Client: The target has a cysteine in a Cys-Pro-Leu-Pro loop, the motif at the active site of TusA-family sulfurtransferases. It is an actinobacterial TusA-family protein, and the binder is an antibody Fv. I'd like to know what makes a binder better here. These are the sequences, numbered sequentially along each chain.

Target: MCARSQRGDDAVPESQPAADQVLDCTGLQCPLPVIKTAQAIKTLSTGQVLELLATDPGVDPDMRAWTGRTGNDLVDIRKDGDVFHVLIRRVK

Starting heavy and light chains: VH: EVKLQESGGGLVQPGGSMKLSCVASGFTDDFVLLSWVRQSPEKGLEWVAEIAIGDPDSATHYAESVKGKFIISRDDSKSRLYLQMNSLRAEDTGIYYCVLLIFEEEIEEYWGQGTSVTVSS VL: DIQLTQSPAFMAASPGEKVTITCSVSSSSSLNFVHWYQQKSETSPKPWIYGTSNLASGVPVRFSGSGSGTSYSLTISSMEAEDAATYYCQQDKPDTVTFGGGTKLEIK

Predicted starting complex, target first:
Amino acid sequence: MCARSQRGDDAVPESQPAADQVLDCTGLQCPLPVIKTAQAIKTLSTGQVLELLATDPGVDPDMRAWTGRTGNDLVDIRKDGDVFHVLIRRVK
Amino acid sequence: EVKLQESGGGLVQPGGSMKLSCVASGFTDDFVLLSWVRQSPEKGLEWVAEIAIGDPDSATHYAESVKGKFIISRDDSKSRLYLQMNSLRAEDTGIYYCVLLIFEEEIEEYWGQGTSVTVSS
Amino acid sequence: DIQLTQSPAFMAASPGEKVTITCSVSSSSSLNFVHWYQQKSETSPKPWIYGTSNLASGVPVRFSGSGSGTSYSLTISSMEAEDAATYYCQQDKPDTVTFGGGTKLEIK
């Protein structure tokens, strides 16, 4: 058991693709997180992933609408405590 | 064609108030960011405030140095952006620019010509 | 607050010289990218380079941008008289937007 903690690099990655950038919009009210995402995504290369952090629950429907409208890939939305973690892949 | 023009600047005494206006036209209201940025010889360029326009809501955000003093807003016709500036001090002196970021097919950024604000006794 | 330091504050270059202007942030604040603006006398700033290395529309190819983490630069491969201006870097993390103090570039 102790040897497992010392060999953490043997652990299988469990989850989502690693983000290439993290955008912290916690505390910002909608639609600011969506607008800031639109600014940031233009600085990524096609295929790169942005992780958006937000606390306003309106971010969930806003991001679904925005990614559907723009054609960028909504990889995941999950909530950890009060914080939404949104993964978006730049497609265009 | 996008057009931005600021007005309302001038001379004001310390402690006074002033309201800046920006006529902003030639774009749709879908996912735009309107801002005020100021410039002075002492402090250079400083972001002041922004209003994010979405459907149906908008949201505002302020630089810490002006929070509680300045109020960014738009009129009901959505053709004008305002900056209400209260409790003015000498450090608020500068040229105030209206800035528009449009998130259509391409990201586009436009700056007005600026309006001059002088806070002096 | 994130403070951006530009260096040099002033410089002059002859036509044809290579020019490099730097923008740095304290080691406690790593950035993903910066933007650059060009401002000429009596005009408003113009977007020049975005996302560290992408030239804005109409910007001559003699301009380039590079950098990562805490250090970024704008380079002019061969100075022309029309490049005389003040250049500003900017970071725009969502809860704070800050600009560098500017680099005034003159032609010799």

Consultant: That cysteine is Cys30. Around it lie nonpolar residues such as Pro31, Val34 and Ile35, basic ones such as Lys36, Lys42 and Arg69, and an acid, Asp62. At the start, heavy-chain Phe31 packs against Val34, Ile35 and Arg69, while heavy-chain Asp30 forms a salt bridge with Arg69. Every structure and every verdict on binding here is a computed prediction, not a measurement.

Client: The first candidate pairs heavy-chain Ser58→Thr, in CDR-H2, with light-chain Leu31→Phe, in CDR-L1. How does it compare with the start?

Consultant: It is expected to help, and becomes the current lead. Heavy-chain residue 58 only grazes Cys30 and Pro31 before and after. Light-chain Leu31 has no steady partner, whereas Phe31 packs on Gln21, Ala40 and Leu50. The larger aromatic surface probably contributes, although the two substitutions aren't separated. There is a cost: heavy-chain Glu50 loses its salt bridge with Lys36.

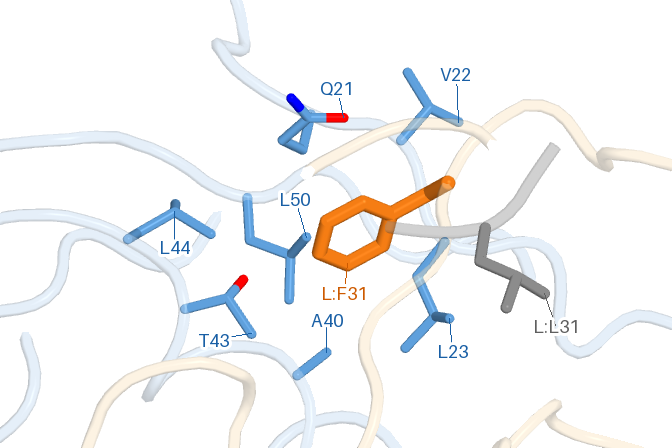
Light-chain Leu31→Phe, with the old side chain in gray, the new one in orange and target residues, including Gln21, Ala40 and Leu50, in blue. Dashes in these pictures mark polar contacts in a single prediction; the text goes by what most predictions agree on, which may be fewer bonds.

Client: Now the light chain alone: Ser30→Tyr in CDR-L1 and Asp92→Gln in CDR-L3. What does a neutral side chain do at 92?

Consultant: This candidate is less likely to bind, by the model, so the current lead stays. Asp92 has a salt bridge with target Lys36 and a hydrogen bond to Gln39; Gln92 keeps only the latter. Losing the charge that complements Lys36 may be the reason, even though heavy-chain Glu50 regains its own salt bridge there. Tyr30 adds only a slight touch on Gln21.

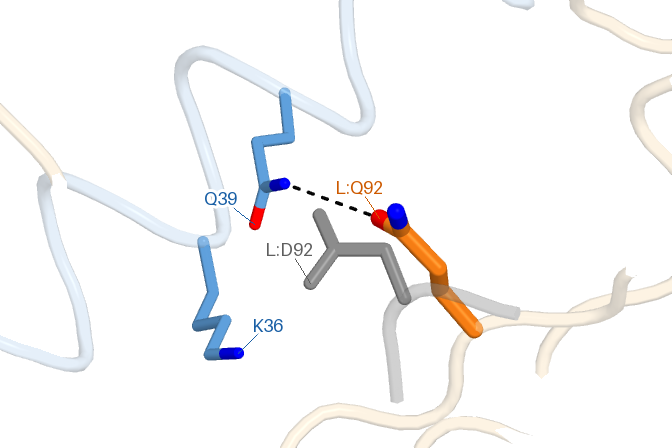
Light-chain Asp92→Gln beside target Lys36 and Gln39.

Client: What if the acid at heavy-chain 30, in CDR-H1, is lengthened, Asp30→Glu, while light-chain Asp95→Met, in CDR-L3, becomes nonpolar?

Consultant: A predicted loss, and the candidate is set aside. The contacts at the two sites don't explain it: Glu30 keeps the salt bridge with Arg69, and Met95 packs on Leu28, which Asp95 only brushed. Elsewhere, heavy-chain Phe31 loses its packing on Pro31 and Asp62, but which substitution causes that is unclear.

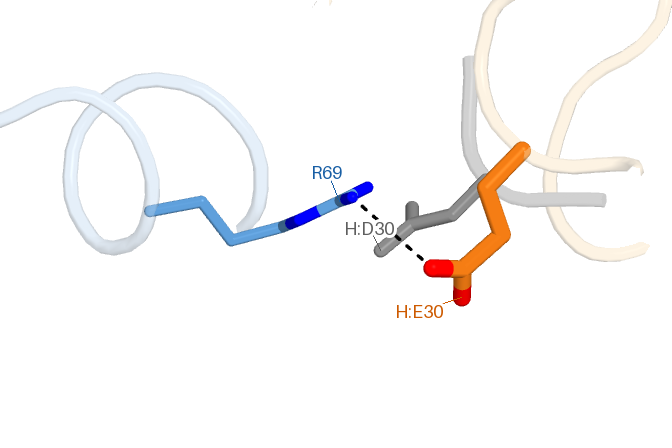
Heavy-chain Asp30→Glu beside target Arg69.

Client: Against the same lead, consider leucine for two acids: heavy-chain Glu104→Leu in CDR-H3 and light-chain Asp92→Leu.

Consultant: Predicted affinity is lower, and the lead is unchanged. Glu104 gives up a salt bridge with Arg69, and Leu104 merely grazes Thr70. Asp92 gives up its salt bridge with Lys36 and its hydrogen bond to Gln39; Leu92 packs on Gln39 instead. A likely reason is that leucine cannot answer the positive charge of either target residue.

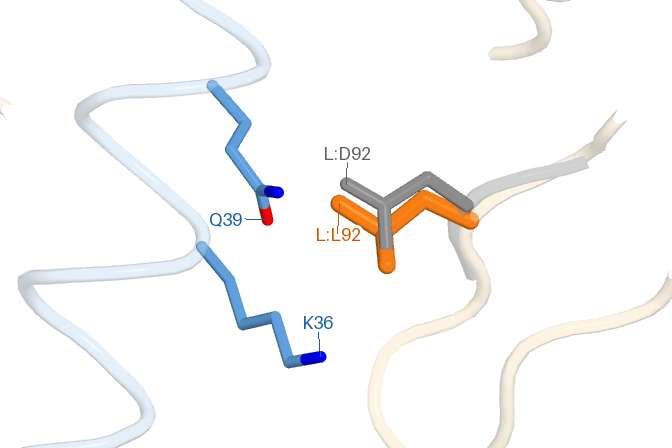
Light-chain Asp92→Leu beside target Lys36 and Gln39.

Client: Another candidate takes heavy-chain Asp57→Ser, in CDR-H2, and light-chain Pro94→Gly, in CDR-L3. One loses a charge, the other a ring.

Consultant: This one is more likely to bind, by the model, and it replaces the current lead. Asp57 packs on Cys30 but sits close to Asp62, another negative charge. Ser57 keeps the packing and hydrogen-bonds to Asp62, so relief of repulsion is a plausible reason. On the light chain, Pro94 loses its packing on Leu23 and Cys25, while Gly94 makes a backbone hydrogen bond to Lys36. The pair shares the credit.

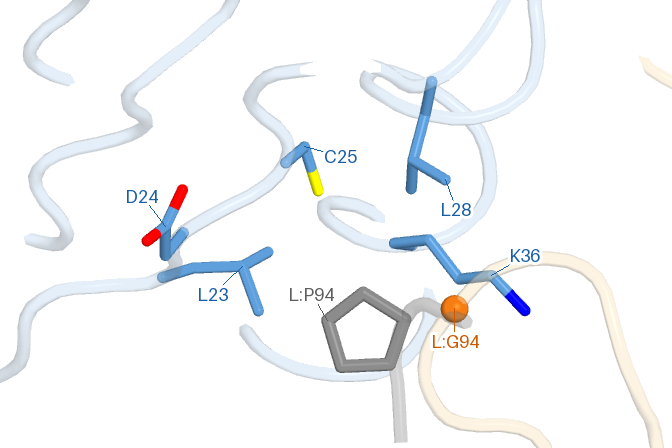
Light-chain Pro94→Gly near target Leu23, Cys25 and Lys36.

Client: Staying in CDR-H2, take heavy-chain Asp55→Pro and Pro56→Leu, on top of that new lead.

Consultant: A predicted gain, so both substitutions are carried forward. Asp55 has a backbone hydrogen bond to Asp62 and packs on Ala65; Pro55 only skims Asp62. Leu56 packs on Pro61, just as Pro56 does. Removing another negative charge near Asp62 may outweigh the lost contacts, but the pair isn't split. Nearby, the Ser57 side chain switches its hydrogen bond from Asp62 to the backbone of Cys30, and heavy-chain Phe31 regains Pro31.

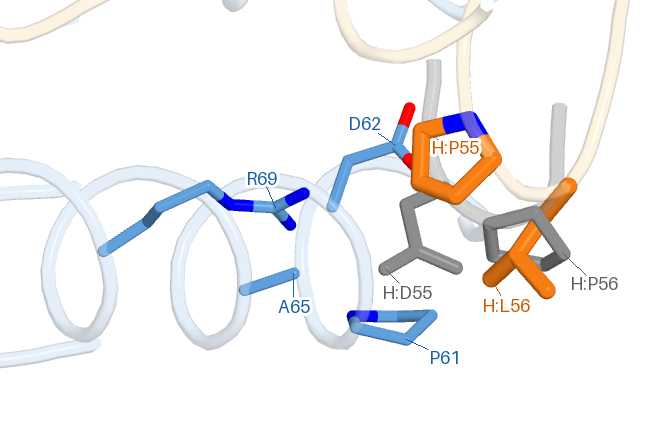
Heavy-chain Asp55→Pro and Pro56→Leu near target Pro61, Asp62 and Ala65.

Client: Return to heavy-chain 104 with a shorter acid, Glu104→Asp, together with light-chain Lys93→Ser in CDR-L3.

Consultant: It is expected to hurt, and the current lead holds. This is despite a salt bridge between Asp104 and Arg69, where Glu104 in this lead makes only light contacts with Trp66, Arg69 and Thr70. Lys93 packs on Leu23, while Ser93 just touches Lys36; the smaller side chain may cost useful packing. Heavy-chain Glu106 also loses its salt bridge with Lys42.

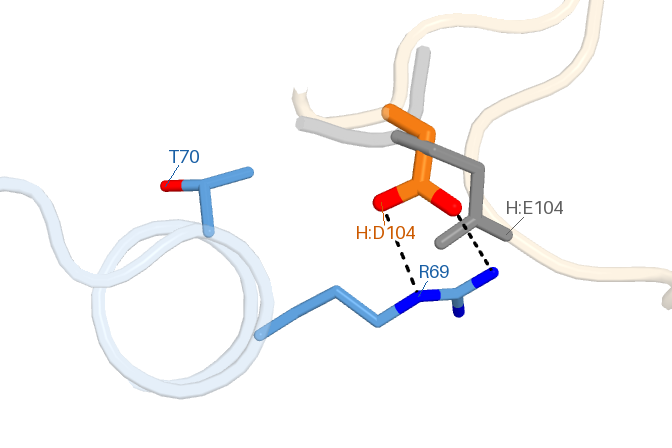
Heavy-chain Glu104→Asp beside target Arg69 and Thr70.

Client: What about two longer polar side chains on the heavy chain, Val32→Glu in CDR-H1 and Gly54→Gln in CDR-H2?

Consultant: Predicted affinity is far lower, so neither is kept. Val32 lightly touches Ile35 and Gly54 lightly touches Pro31; Glu32 and Gln54 have no steady contact at all. A charge in place of a nonpolar side chain near Ile35 is a plausible problem. Phe31 also loses Pro31 and Asp62, and Ser57 loses its hydrogen bond to the Cys30 backbone.

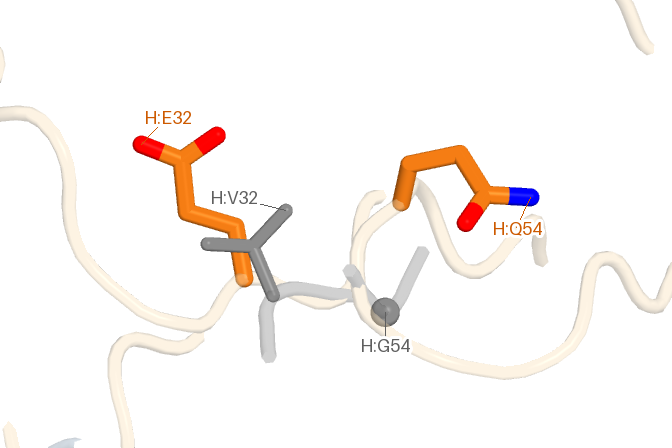
Heavy-chain Val32→Glu and Gly54→Gln, with no target residue close enough to be drawn.

Client: A subtler-looking pair: heavy-chain Ala52→Gly in CDR-H2, and light-chain Asp95→Asn in CDR-L3.

Consultant: By the model, this is a large predicted loss, and the lead remains in place. Ala52 packs on Pro31; Gly52 has no side chain to do so, which may matter. Asn95 looks well placed, since its side chain hydrogen-bonds to the backbone of Gly27 and Gln29 and it packs on Leu28 and Leu32. Those gains don't rescue the candidate. Heavy-chain Phe31 also moves off Pro31, Val34 and Asp62.

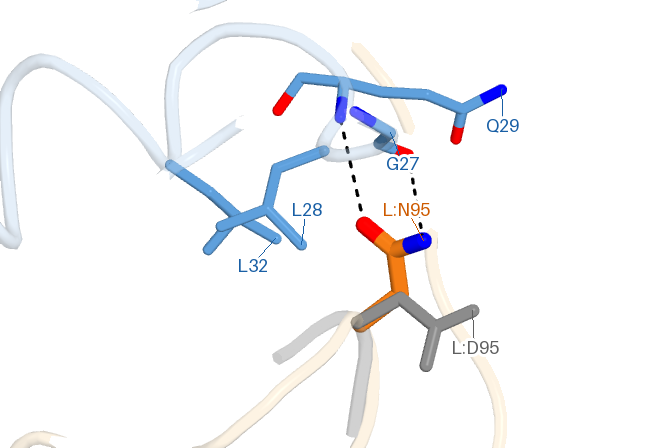
Light-chain Asp95→Asn among target Gly27, Leu28, Gln29 and Leu32.

Client: Could a big aromatic fill space at heavy-chain 54? The candidate is Gly54→Trp, with light-chain Lys93→Asp.

Consultant: It is much less likely to bind, by the model, and is dropped. Trp54 does pack on Cys30, Pro31, Val34, Ile35 and Asp62, but the modelled binding pose shifts. Phe31 loses Pro31 and Asp62, and heavy-chain Leu33 loses Ile35, so the bulky ring probably displaces side chains already using that surface. Meanwhile, Lys93 gives up its packing on Leu23, and Asp93 barely reaches Lys36.

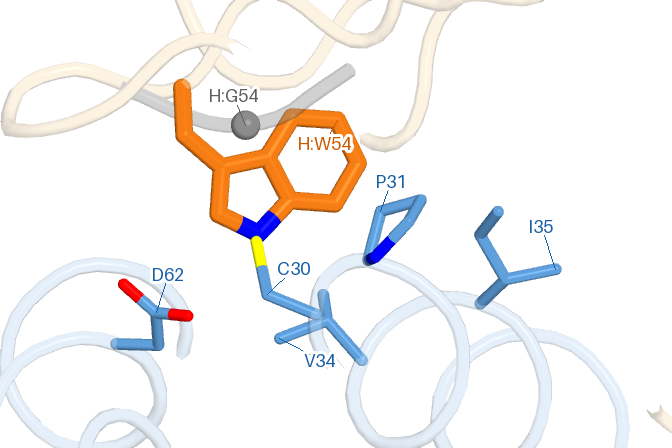
Heavy-chain Gly54→Trp among target Cys30, Pro31, Val34, Ile35 and Asp62.

Client: Then CDR-H1 itself: heavy-chain Asp30→Gln and Phe31→Asn.

Consultant: A large predicted loss; the current lead keeps both original residues. Asp30 packs on Arg69 and forms a salt bridge with it, while Gln30 makes only slight contact. Phe31 packs on Pro31, Val34, Asp62 and Trp66, but Asn31 is left with a light touch on Arg69. Losing a charge pair and a broad aromatic contact together fits the result, though their shares can't be divided.

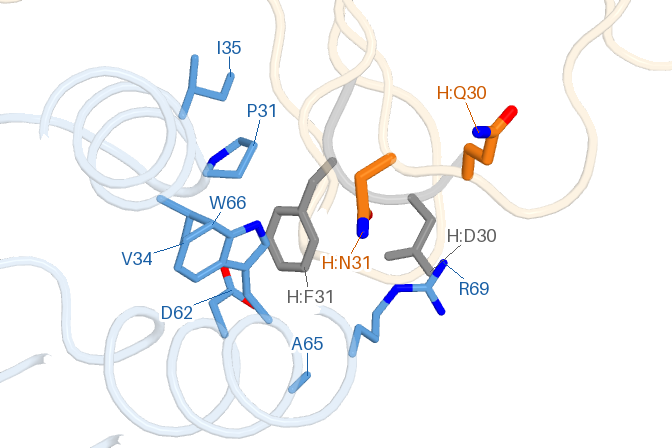
Heavy-chain Asp30→Gln and Phe31→Asn near target Pro31, Val34, Trp66 and Arg69.

Client: On the light chain, try histidine twice: Phe31→His in CDR-L1 and Gly51→His in CDR-L2.

Consultant: This is expected to hurt, so light-chain Phe31 and Gly51 stay. Phe31 packs on Gln21, Ala40 and Leu50; His31 has only a faint contact with Leu23. His51 gains packing on Gln39 and Thr43, plus a side-chain hydrogen bond to the Gln39 backbone. The smaller, more polar ring at 31 may be the greater cost.

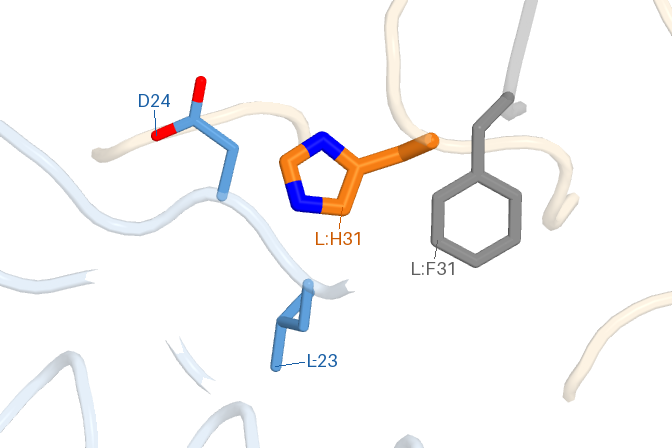
Light-chain Phe31→His near target Leu23 and Asp24.

Client: In CDR-H3, each side chain could be trimmed by one carbon: heavy-chain Glu105→Asp and Ile107→Val.

Consultant: The model expects essentially no change, so the lead isn't replaced. Asp105 keeps the backbone hydrogen bond to Lys42 and the salt bridge with Lys92, losing only the packing on Thr70. Ile107 packs on Gln39, whereas Val107 lightly touches Ala38. Preserving the negative charge at 105 probably helps explain the tolerance.

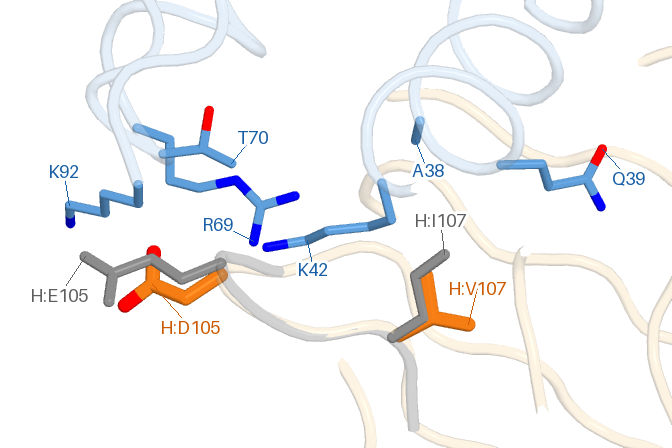
Heavy-chain Glu105→Asp and Ile107→Val near target Ala38, Gln39, Lys42, Thr70 and Lys92.

Client: How about a neutral version of heavy-chain 104, Glu104→Gln, with light-chain Gly94→Ser?

Consultant: Less likely to bind, by the model; both positions revert to the lead. Gln104 packs on Arg69, but without a charge to offer it. Gly94 loses its backbone hydrogen bond to Lys36, and Ser94 only brushes Leu28 and Lys36. Either change could contribute, as could the loss of the salt bridge between heavy-chain Glu106 and Lys42.

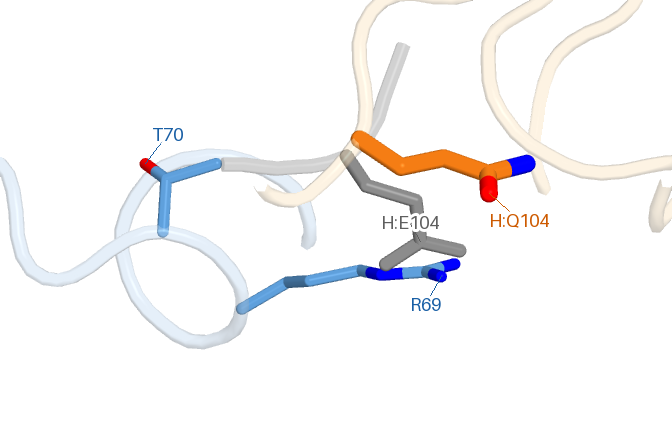
Heavy-chain Glu104→Gln beside target Arg69 and Thr70.

Client: Next, light-chain Phe33→Asn in CDR-L1 and Gly51→Ala in CDR-L2.

Consultant: A predicted loss, leaving the lead as it was. Phe33 packs on Gln39, Ala40 and Thr43; Asn33 replaces that with a side-chain hydrogen bond to the Gln39 backbone. Ala51 gains packing on Lys42. Swapping a broad aromatic surface for a small polar group is the likelier weakness, and light-chain Phe31 also loses Leu50.

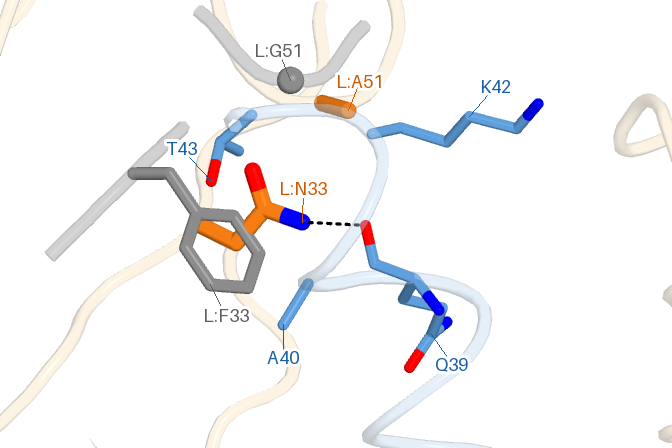
Light-chain Phe33→Asn and Gly51→Ala near target Gln39, Ala40, Lys42 and Thr43.

Client: And heavy-chain Asp30→Glu again, this time with Phe103→Tyr in CDR-H3?

Consultant: Predicted affinity is about the same, so the current lead is retained. Glu30 preserves the salt bridge with Arg69. Phe103 packs on Ile35, Ala38 and Gln39; Tyr103 covers Val34, Ile35, Ala38 and Trp66 and adds a backbone hydrogen bond to Trp66. Keeping an acid at 30 and an aromatic ring at 103 plausibly explains the balance, while heavy-chain Phe31 gives up several contacts.

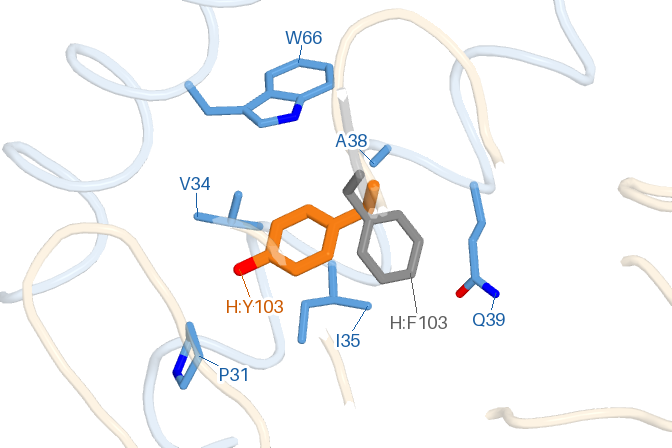
Heavy-chain Phe103→Tyr among target Val34, Ile35, Ala38, Gln39 and Trp66.

Client: Which design stands at the end?

Consultant: The lead set by heavy-chain Asp55→Pro and Pro56→Leu. It also carries heavy-chain Asp57→Ser and Ser58→Thr, and light-chain Leu31→Phe and Pro94→Gly. Its predicted affinity is far higher than the start's, and its modelled interface is confident. Whether it really binds is unknown.

Final heavy and light chains: VH: EVKLQESGGGLVQPGGSMKLSCVASGFTDDFVLLSWVRQSPEKGLEWVAEIAIGPLSTATHYAESVKGKFIISRDDSKSRLYLQMNSLRAEDTGIYYCVLLIFEEEIEEYWGQGTSVTVSS VL: DIQLTQSPAFMAASPGEKVTITCSVSSSSSFNFVHWYQQKSETSPKPWIYGTSNLASGVPVRFSGSGSGTSYSLTISSMEAEDAATYYCQQDKGDTVTFGGGTKLEIK

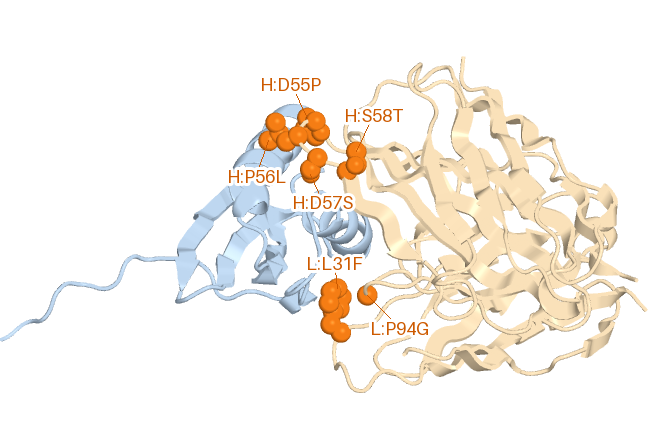
The whole final complex, with the target in pale blue, the binder in pale orange and the side chains that differ from the start as orange spheres.

Client: So what does this target want from a binder?

Consultant: The predictions favor aromatic side chains at four positions. Heavy-chain Phe31 covers Pro31, Val34, Asp62 and Trp66, and heavy-chain 103 accepts Phe or Tyr over Ile35 and Ala38. Light-chain Phe31 and Phe33 pack around Ala40. Polar replacements at both light-chain positions and at heavy-chain 31 fall in losing pairs.

They also favor acids facing the target's basic residues: heavy-chain 30 toward Arg69, heavy-chain 105 toward Lys42 and Lys92, and light-chain 92 toward Lys36. Glu30 is less certain, with one predicted loss and one tie. At heavy-chain 104, Leu, Asp and Gln all sit in losing pairs, so Glu is the safer choice, though the contacts don't fully say why.

Near Asp62, the advice reverses: avoid extra acids at heavy-chain 55 and 57, where Pro and Ser belong to predicted gains. Keep heavy-chain residues 52 and 54 as Ala and Gly, close to Pro31, and keep Val at 32. On the light chain, the predictions favor Gly94 for its backbone hydrogen bond to Lys36, and Lys93 for its packing on Leu23. Most of these lessons come from paired substitutions, so treat each as a lead to test singly. Above all, a new contact is no guarantee: Trp54 gains many and still comes with a large predicted loss.